# Designing an antibody Fv against an ArsR/SmtB regulator

The target is a metalloregulator ArsR/SmtB family transcription factor from Agrobacterium vitis.

Target sequence: MLMGLSDTAVSSVVFTFDCEVAARLIATIAHPARLEVMRLVVLREWDVGSLAARVNLSQSALSQHLKKLRDAGLVTTRREAQSILYFCQSSEIRRLLASVEEALAPE

Starting Fv, numbered sequentially along each chain: VH: QVQLQQSGAELMKPGASVKISCKSTGYSITEKAIEWIKQRPGHGLEWIGEINPKKGTTNYNEKFKGKATFTADTSSNTAYMQLSSLTFEDSAVYYCAREGDEENYNELAYWGQGTSVTVSS VL: DIVMTQSPSSLSASLGGRVTITCKASQDIMYHLGWYQHRPGKGPRLLIHYTDKLQPGIPSRFSGGGSGRDYSFNISNLEPEDIATYYCLQVGGALTFGGGTKLEIK

Co-folded model of the target and the binder:
């Protein structure tokens, strides 16, 4: 009987998240334009014109991405005067983006 | 629950002024702007403008500048619209409304019951 | 200001039937459009926000869609309580309503 082998080396990482929930979230942001939008809207509120200029898209093209993000609950809006401002207040999303930055940032 | 309660119907003479109230319950009026809407008989809905009680700012549809004046009293949780120099064209039902909460912040989810103003000689 | 052109201005349909109402905006309103029901003697009632998002408590026989400048609203399985005037409202700028659609059941 092999008694010296242990599964404990794998047990240092235990994942408990729901795979379907996580897959939908990842699929929604798995687009360069939507990732760029998410990096911006977690930091502050943006009107559509300023956001479109920053991500180098037409407002029409940006609005289609924003629809997908809002449908997934990743971006919300508020009206101020006659403008709509886009933002994300989720600490979970901020932590996710920070983890991506940690994993991918140059040394 | 959020509710908007408006003052009662008004019968007015041309040239007079009228003040309509919109009392909010279930939230503080400093949290959201109050929108005002007009509906004349046989006509659709028309936006008059808004008041942001927290910022103390107003924004009027150009058509209603000089006609409508918005105020708010945060201690009574009540917004007001005054209509001045009344004419027969001011005969309408007037609504106050407020944006919805999180998922419908931009749309008018809460409406008052309406205040009928009739201007006749 | 953004002009909303709503069609038709009135329509008549049978119980259990289906109707479609459209709104065309003078510019791209980026999905910032809601649909409202207005029955005589009551305040307007929000049915759909952000183009296609059904309000809580609203039956699923109501639906919305569209993009850009062109938006639509549908009622299926018409019931007597659906007799009302319906409006679109854009909220991306100064608030502007469509002209309304008066629905009657024949």
């Amino acid at each position: 009987m092999l008694m010296g082998l242990s599964d404990t080396a794998v047990s240092s990482v235990v994942f408990t998240f729901d795979c379907e929930v996580a897959a939908r979230l990842i699929a929604t942001i798995a687009h360069p334009a939507r990732l760029e939008v998410m990096r911006l809207v977690v930091l502050r509120e943006w009107d559509v014109g300023s956001l479109a200029a920053r991500v180098n898209l037409s407002q029409s093209a940006l609005s289609q991405h924003l629809k997908k993000l809002r449908d997934a609950g990743l971006v919300t809006t508020r009206r101020e005067a006659q403008s709509i401002l886009y933002f994300c207040q989720s600490s979970e999303i901020r932590r996710l983006l920070a983890s991506v930055e940690e994993a991918l940032a140059p040394e | 629950q959020v509710q908007l309660q408006q003052s009662g119907a008004e019968l007015m003479k041309p040239g007079a002024s009228v003040k309509i109230s919109c009392k909010s319950t279930g939230y503080s009026i400093t949290e959201k702007a109050i929108e005002w809407i007009k509906q004349r008989p046989g006509h659709g809905l028309e936006w008059i403008g808004e008041i942001n009680p927290k910022k103390g700012t107003t924004n009027y549809n150009e058509k209603f500048k000089g006609k409508a004046t918005f105020t708010a009293d945060t201690s009574s949780n009540t917004a007001y619209m005054q209509l001045s120099s009344l004419t027969f064209e001011d005969s309408a039902v007037y609504y106050c409304a407020r944006e919805g909460d999180e998922e419908n912040y931009n749309e008018l989810a809460y409406w008052g019951q309406g205040t009928s103003v009739t201007v006749s000689s | 200001d953004i002009v909303m052109t709503q069609s038709p201005s009135s329509l008549s349909a049978s119980l259990g039937g289906r109707v479609t109402i459209t709104c065309k905006a003078s510019q791209d309103i980026m999905y910032h459009l809601g649909w409202y029901q207005h029955r005589p003697g009551k305040g307007p009632r929000l049915l759909i926000h952000y183009t296609d998002k059904l309000q809580p408590g609203i039956p699923s026989r109501f639906s919305g869609g569209g993009s850009g400048r062109d938006y639509s609203f549908n009622i299926s399985n018409l019931e007597p309580e659906d007799i009302a005037t319906y409006y679109c409202l854009q909220v991306g700028g100064a608030l502007t309503f469509g002209g309304g659609t008066k629905l009657e059941i024949k």

All structures and binding effects described here are computed, and none has been measured.

## Round 1: light K53E

With light K53E, in CDR-L2, predicted binding is stronger. The lysine packs against target D71 and forms a salt bridge with it, but also sits near the positive target K67. Glutamate pairs with target R70 instead, at the price of lying near the negative D71. Elsewhere, heavy N104 gains a hydrogen bond to R70.

Each residue has one attractive and one repulsive neighbour, so the benefit may come from relieving positive charge beside a basic stretch of target helix. This variant becomes the working design.

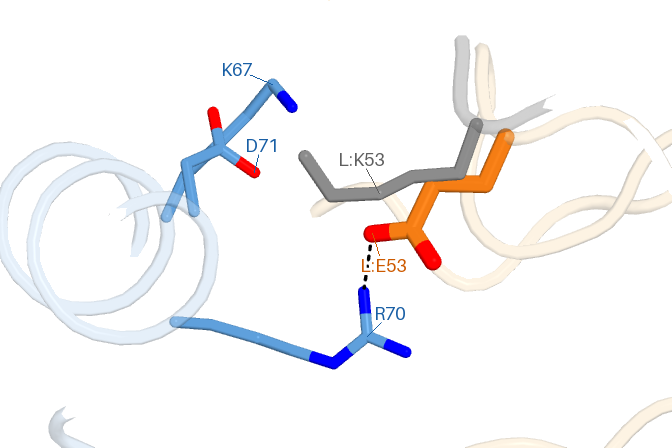
Light K53E near target K67, R70 and D71, with the old side chain in gray, the new one in orange and target residues in blue. Each close-up shows one of several predicted models, with close polar atoms joined by dashes; the text counts only contacts that most of the models share.

## Round 2: light G93N

Predicted affinity falls sharply when CDR-L3 takes the change light G93N. The glycine hydrogen-bonds through its backbone to target R79, whereas the variant has no reliable docked arrangement. Glycine fits tight spaces and adopts backbone angles that most residues find costly, and either property could matter here. Glycine stays.

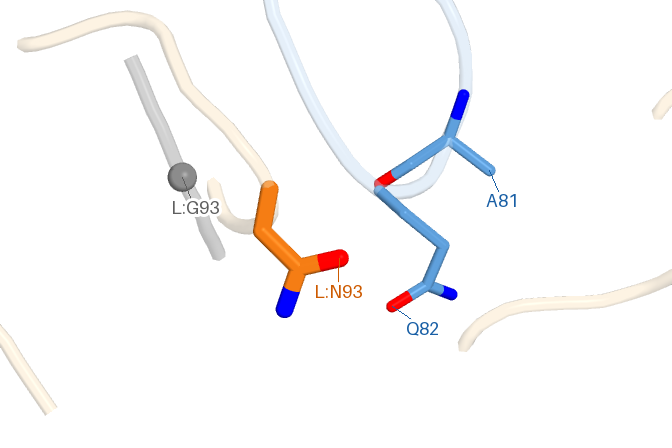
Light G93N with target A81 and Q82.

## Round 3: light Y50R

Light Y50R, in CDR-L2, makes predicted binding much weaker. The tyrosine rests against target K67 and R70, whose long side chains suit an aromatic ring. With arginine, the complex can no longer be modelled with confidence, plausibly because a third positive charge arrives between the two. The change is dropped.

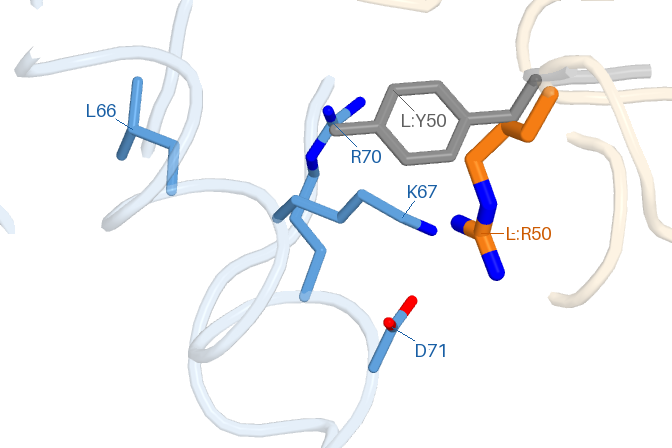
Light Y50R beside target L66, K67, R70 and D71.

## Round 4: light V91I

Predicted affinity increases with light V91I, in CDR-L3. Valine and isoleucine both make a backbone hydrogen bond to target R79, so the contacts do not explain the gain. The extra carbon may fill space or steady the loop while preserving its branched, hydrophobic character. Light I91 joins E53 in the working design.

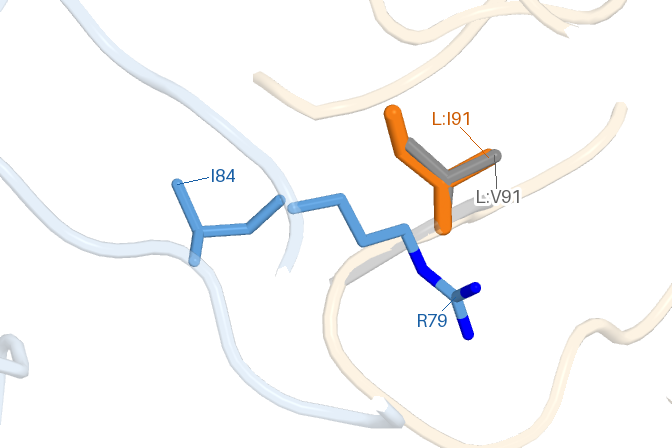
Light V91I with target R79 and I84.

## Round 5: heavy N52D

After heavy N52D, in CDR-H2, predicted binding is essentially unchanged. Neither residue holds a lasting contact with the target, so the added negative charge apparently finds no partner. The working design keeps asparagine.

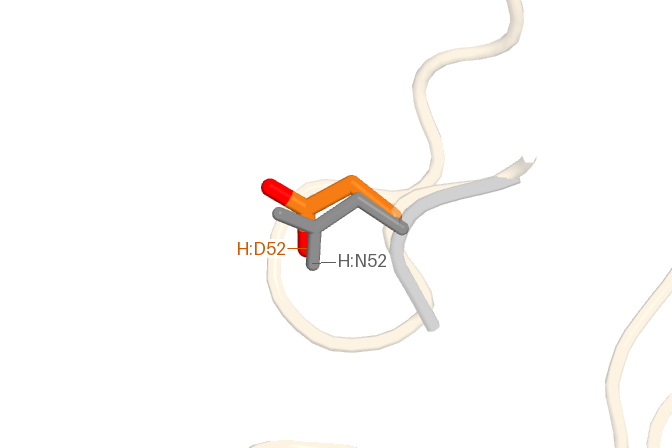
Heavy N52D, with no target residue close enough to be drawn.

## Round 6: light L95G

Light L95G greatly reduces predicted binding. This CDR-L3 position only grazes target R79, before and after the change. In the variant, light I91 packs against R79 and heavy K55 comes near the like-charged target R78.

These shifts hardly account for so large a loss. Leucine may instead support the loop or the junction between the heavy and light chains, and it is retained.

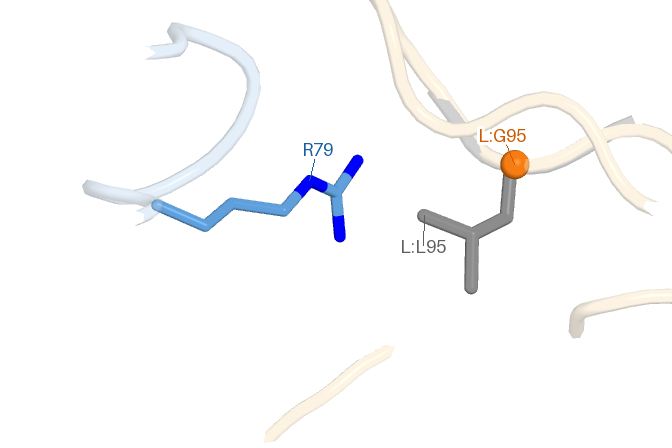
Light L95G next to target R79.

## Round 7: light E53G

Predicted affinity rises with light E53G. The glutamate's salt bridge to target R70 disappears, as does its unfavourable approach to D71, and glycine makes no steady contact. CDR-H3 also rearranges: heavy E102 gains a hydrogen bond to target T76 and heavy Y105 packs against R70, while heavy N104 loses its bonds to R70.

Lysine, glutamate and glycine together suggest that either charge carries a cost beside this mixed patch of K67, R70 and D71. Removing the side chain may also give CDR-H3 room to settle. The working design now carries light G53 and I91.

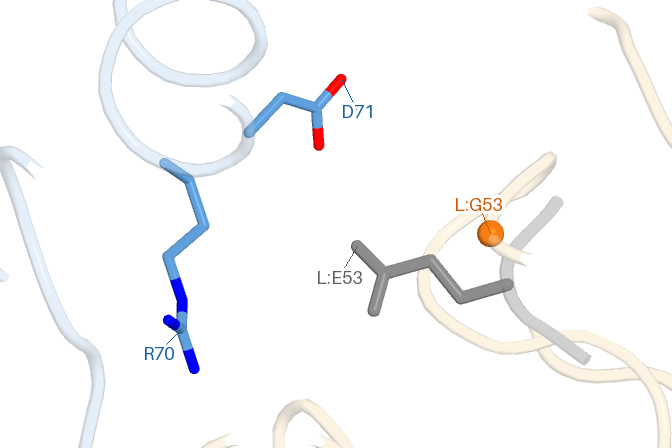
Light E53G near target R70 and D71.

## Round 8: light H32F

With light H32F, in CDR-L1, predicted binding is weaker. Histidine packs against target I84 and hydrogen-bonds to Y86. Phenylalanine touches both but has no polar ring atom to make the bond. Further away, the salt bridge from heavy E35 to target R79 is among the contacts lost. The site seems to prefer a ring that can both pack and hydrogen-bond, and histidine remains.

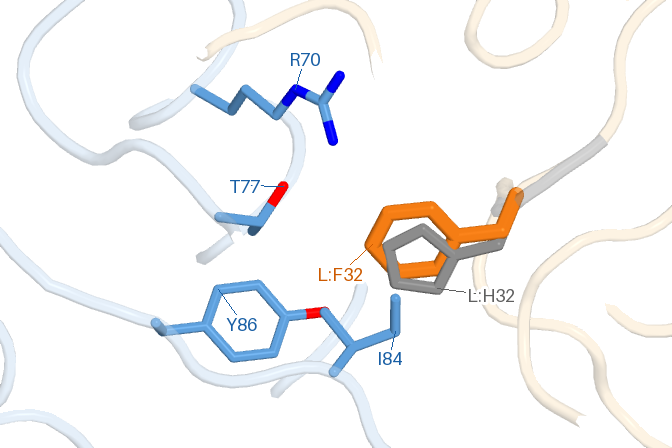
Light H32F among target R70, T77, I84 and Y86.

## Round 9: heavy E50I

Predicted affinity decreases steeply with heavy E50I, in CDR-H2. The glutamate forms a salt bridge with target R79, as does heavy E35. Isoleucine offers the arginine neither charge nor hydrogen bonds, and no dependable binding mode emerges. This points to the acidic cradle around R79 as an anchor, so E50 is kept.

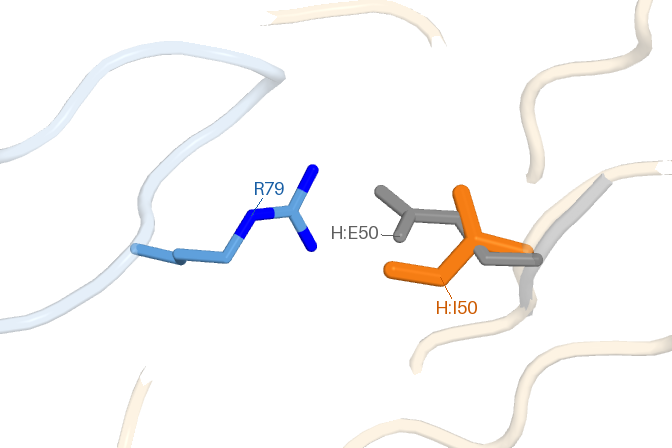
Heavy E50I laid onto the working design's pose, with target R79.

## Round 10: heavy Y105W

Heavy Y105W, in CDR-H3, leaves predicted binding reduced. Tyrosine both packs against target R70 and hydrogen-bonds to its backbone. Tryptophan preserves only the packing, and the bond from heavy E102 to target T76 is lost too. A larger ring apparently cannot make up for a well-placed hydrogen bond, and the change is not adopted.

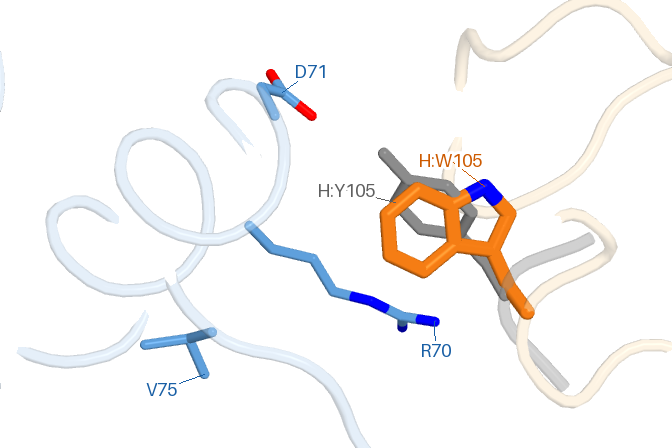
Heavy Y105W with target R70, D71 and V75.

## Round 11: light D52R

Predicted binding is far weaker with light D52R, in CDR-L2. The aspartate forms a salt bridge with target K67 while lying near the like-charged D71. Arginine could in principle pair with D71, but the variant's placement on the target becomes uncertain. Losing the K67 pairing and adding a bulky positive group probably outweigh any such benefit. Aspartate stays.

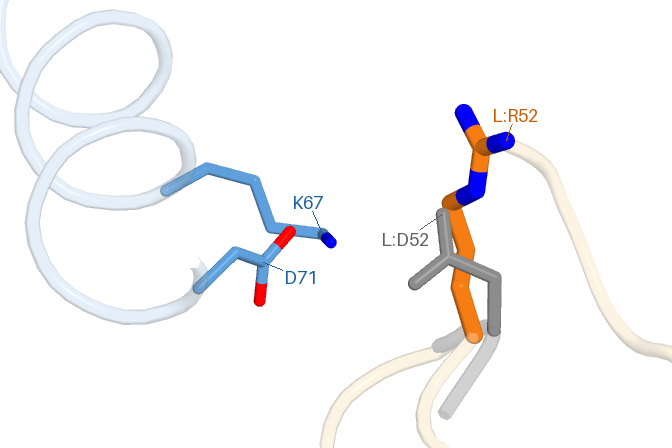
Light D52R laid onto the working design's pose, with target K67 and D71.

## Round 12: heavy E102S

Heavy E102S, in CDR-H3, leaves predicted affinity about level. Glutamate makes a salt bridge with target R70 and a hydrogen bond to T76, whereas serine only brushes them. Charged contacts often yield little net benefit because both partners must give up bound water, which may be the case here. The working design retains E102.

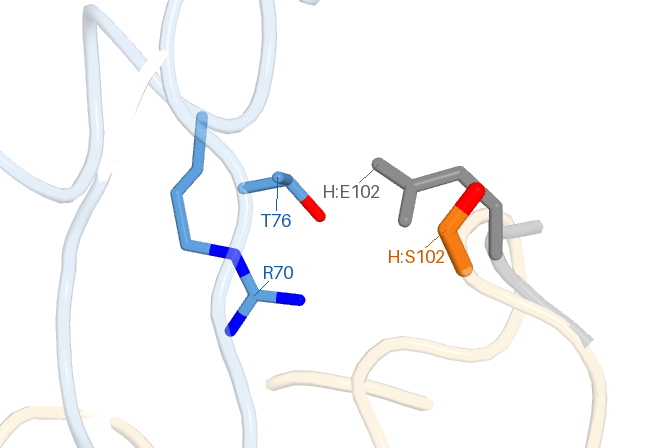
Heavy E102S beside target R70 and T76.

## Round 13: light A94S

Predicted affinity falls a long way with light A94S, in CDR-L3. Alanine makes glancing contact with target Q82, and serine has no stable contact. In CDR-H3, heavy N106 gains a hydrogen bond to target R70, but heavy E102 loses its bond to T76 and heavy Y105 its packing on R70.

The local contact is too slight to explain the drop. The new hydroxyl may disturb the loop next to light G93. The change is discarded.

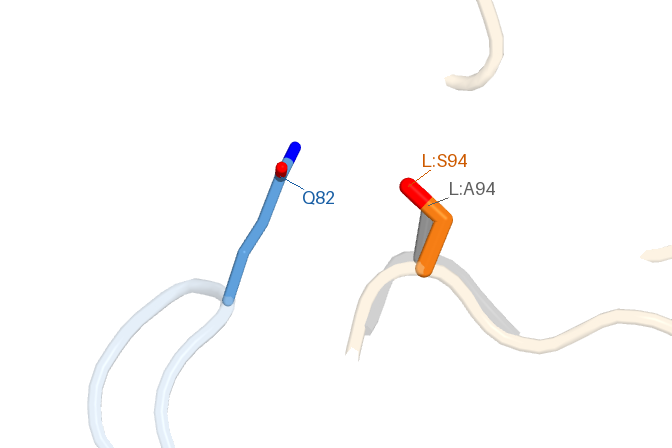
Light A94S with target Q82.

## Round 14: light D28T

Light D28T, in CDR-L1, makes predicted binding much weaker. The aspartate only just reaches target S60, yet with threonine the antibody finds no convincing position on the target. Such a marginal contact does not explain the result. Threonine both removes a charge and adds a branch near the backbone, and this round cannot separate the two. D28 stays.

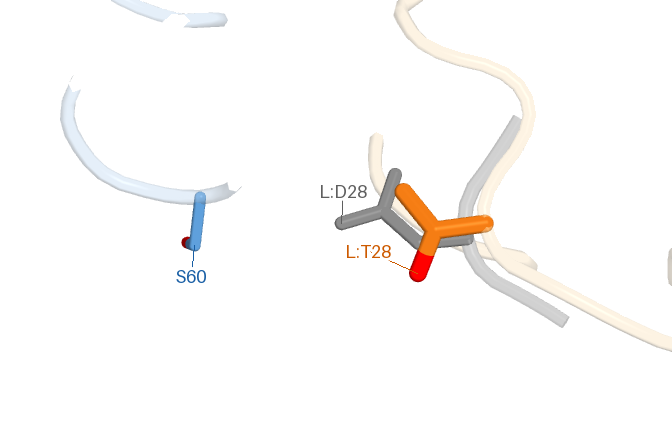
Light D28T near target S60.

## Round 15: light D28S

Predicted binding is also greatly reduced by light D28S. Serine loses the faint contact with target S60, and distant interactions go too, including heavy E35 with target R79 and heavy Y105 packing on R70. Since serine is unbranched, branching alone is unlikely to be the trouble at this position. The working design is unaltered.

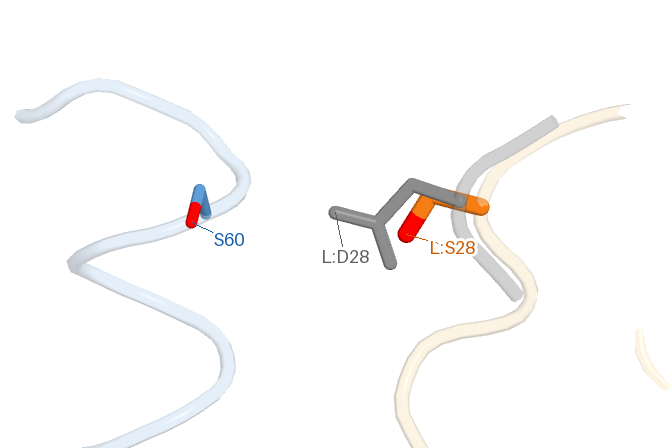
Light D28S near target S60.

## Round 16: light D28A

With light D28A, predicted affinity decreases markedly. Alanine makes no steady contact with the target, and the rest of the interface keeps its contacts. All three replacements remove the carboxylate, which may shape CDR-L1 or attract the target's basic surface from a distance. The contacts cannot settle which, and aspartate is kept.

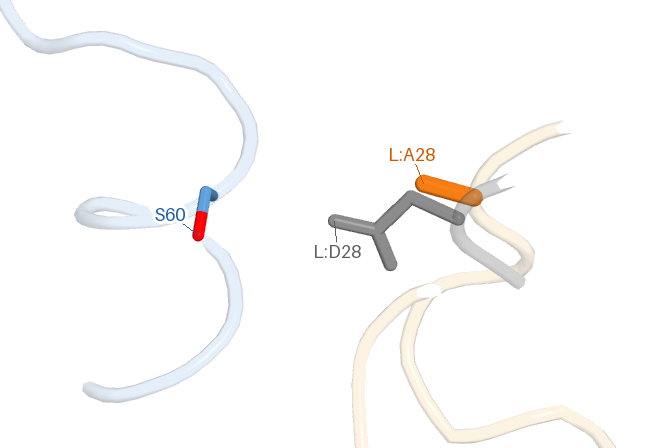
Light D28A near target S60.

## Round 17: light L95R

Predicted binding is weaker with light L95R, though the loss is smaller than with glycine. Arginine packs against target R79, which leucine only skims, but brings a like charge with it. Heavy E99 gains a salt bridge to R79, while light I91 and G93 lose their backbone bonds to it.

Taken with round 6, this suggests that the position needs bulk and does best when that bulk is uncharged. Leucine remains.

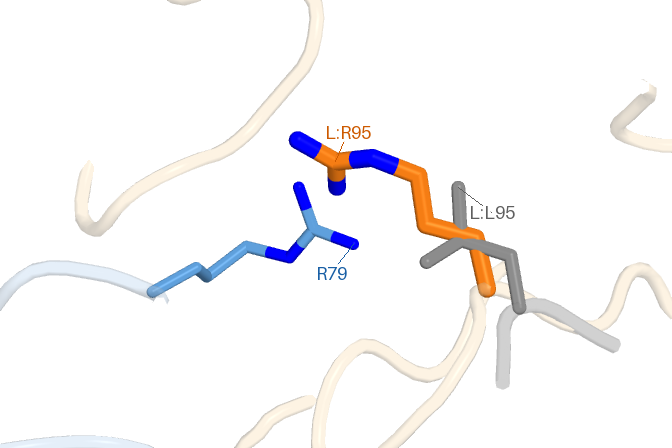
Light L95R next to target R79.

## The final design

The best design overall is the working design from round 7. It differs from the start by light K53G and V91I, its interface is modelled with confidence, and its predicted binding is much stronger.

Final sequence: VH: QVQLQQSGAELMKPGASVKISCKSTGYSITEKAIEWIKQRPGHGLEWIGEINPKKGTTNYNEKFKGKATFTADTSSNTAYMQLSSLTFEDSAVYYCAREGDEENYNELAYWGQGTSVTVSS VL: DIVMTQSPSSLSASLGGRVTITCKASQDIMYHLGWYQHRPGKGPRLLIHYTDGLQPGIPSRFSGGGSGRDYSFNISNLEPEDIATYYCLQIGGALTFGGGTKLEIK

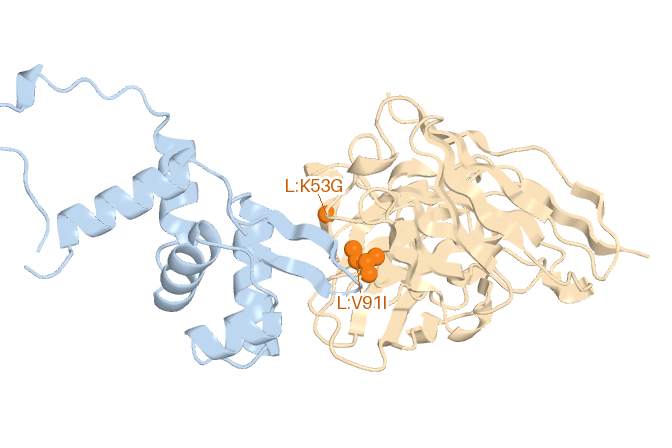
The whole final complex, with the target in pale blue, the binder in pale orange and side chains that differ from the start as orange spheres.

## What this target wants from a binder

At target R79, on a strand, the predictions favor acidic side chains and backbone hydrogen bonds. Heavy E35 and E50 supply the charge, and light I91 and G93 the backbone contacts. The surrounding CDR-L3 does best with isoleucine at 91, glycine at 93, alanine at 94 and leucine at 95. Nearby, target I84 and Y86 suit a polar ring such as light H32.

Along the helix bearing target K67 and R70, the predictions favor tyrosines at light 50 and heavy 105, an aspartate at light 52 to pair with K67, and glycine over either charged residue tried at light 53. Light M30 and Y31 also pack on the target, and heavy K55 and N106 bond to target E80 and T77, but these positions are untested.

The changes to avoid, on these predictions, are new positive charges beside target K67, R70 or R79, and ring swaps that give up a hydrogen bond. Contacts alone are an incomplete guide: the salt bridge from heavy E102 appears dispensable, while light D28, which scarcely meets the target, tolerates none of the replacements tried.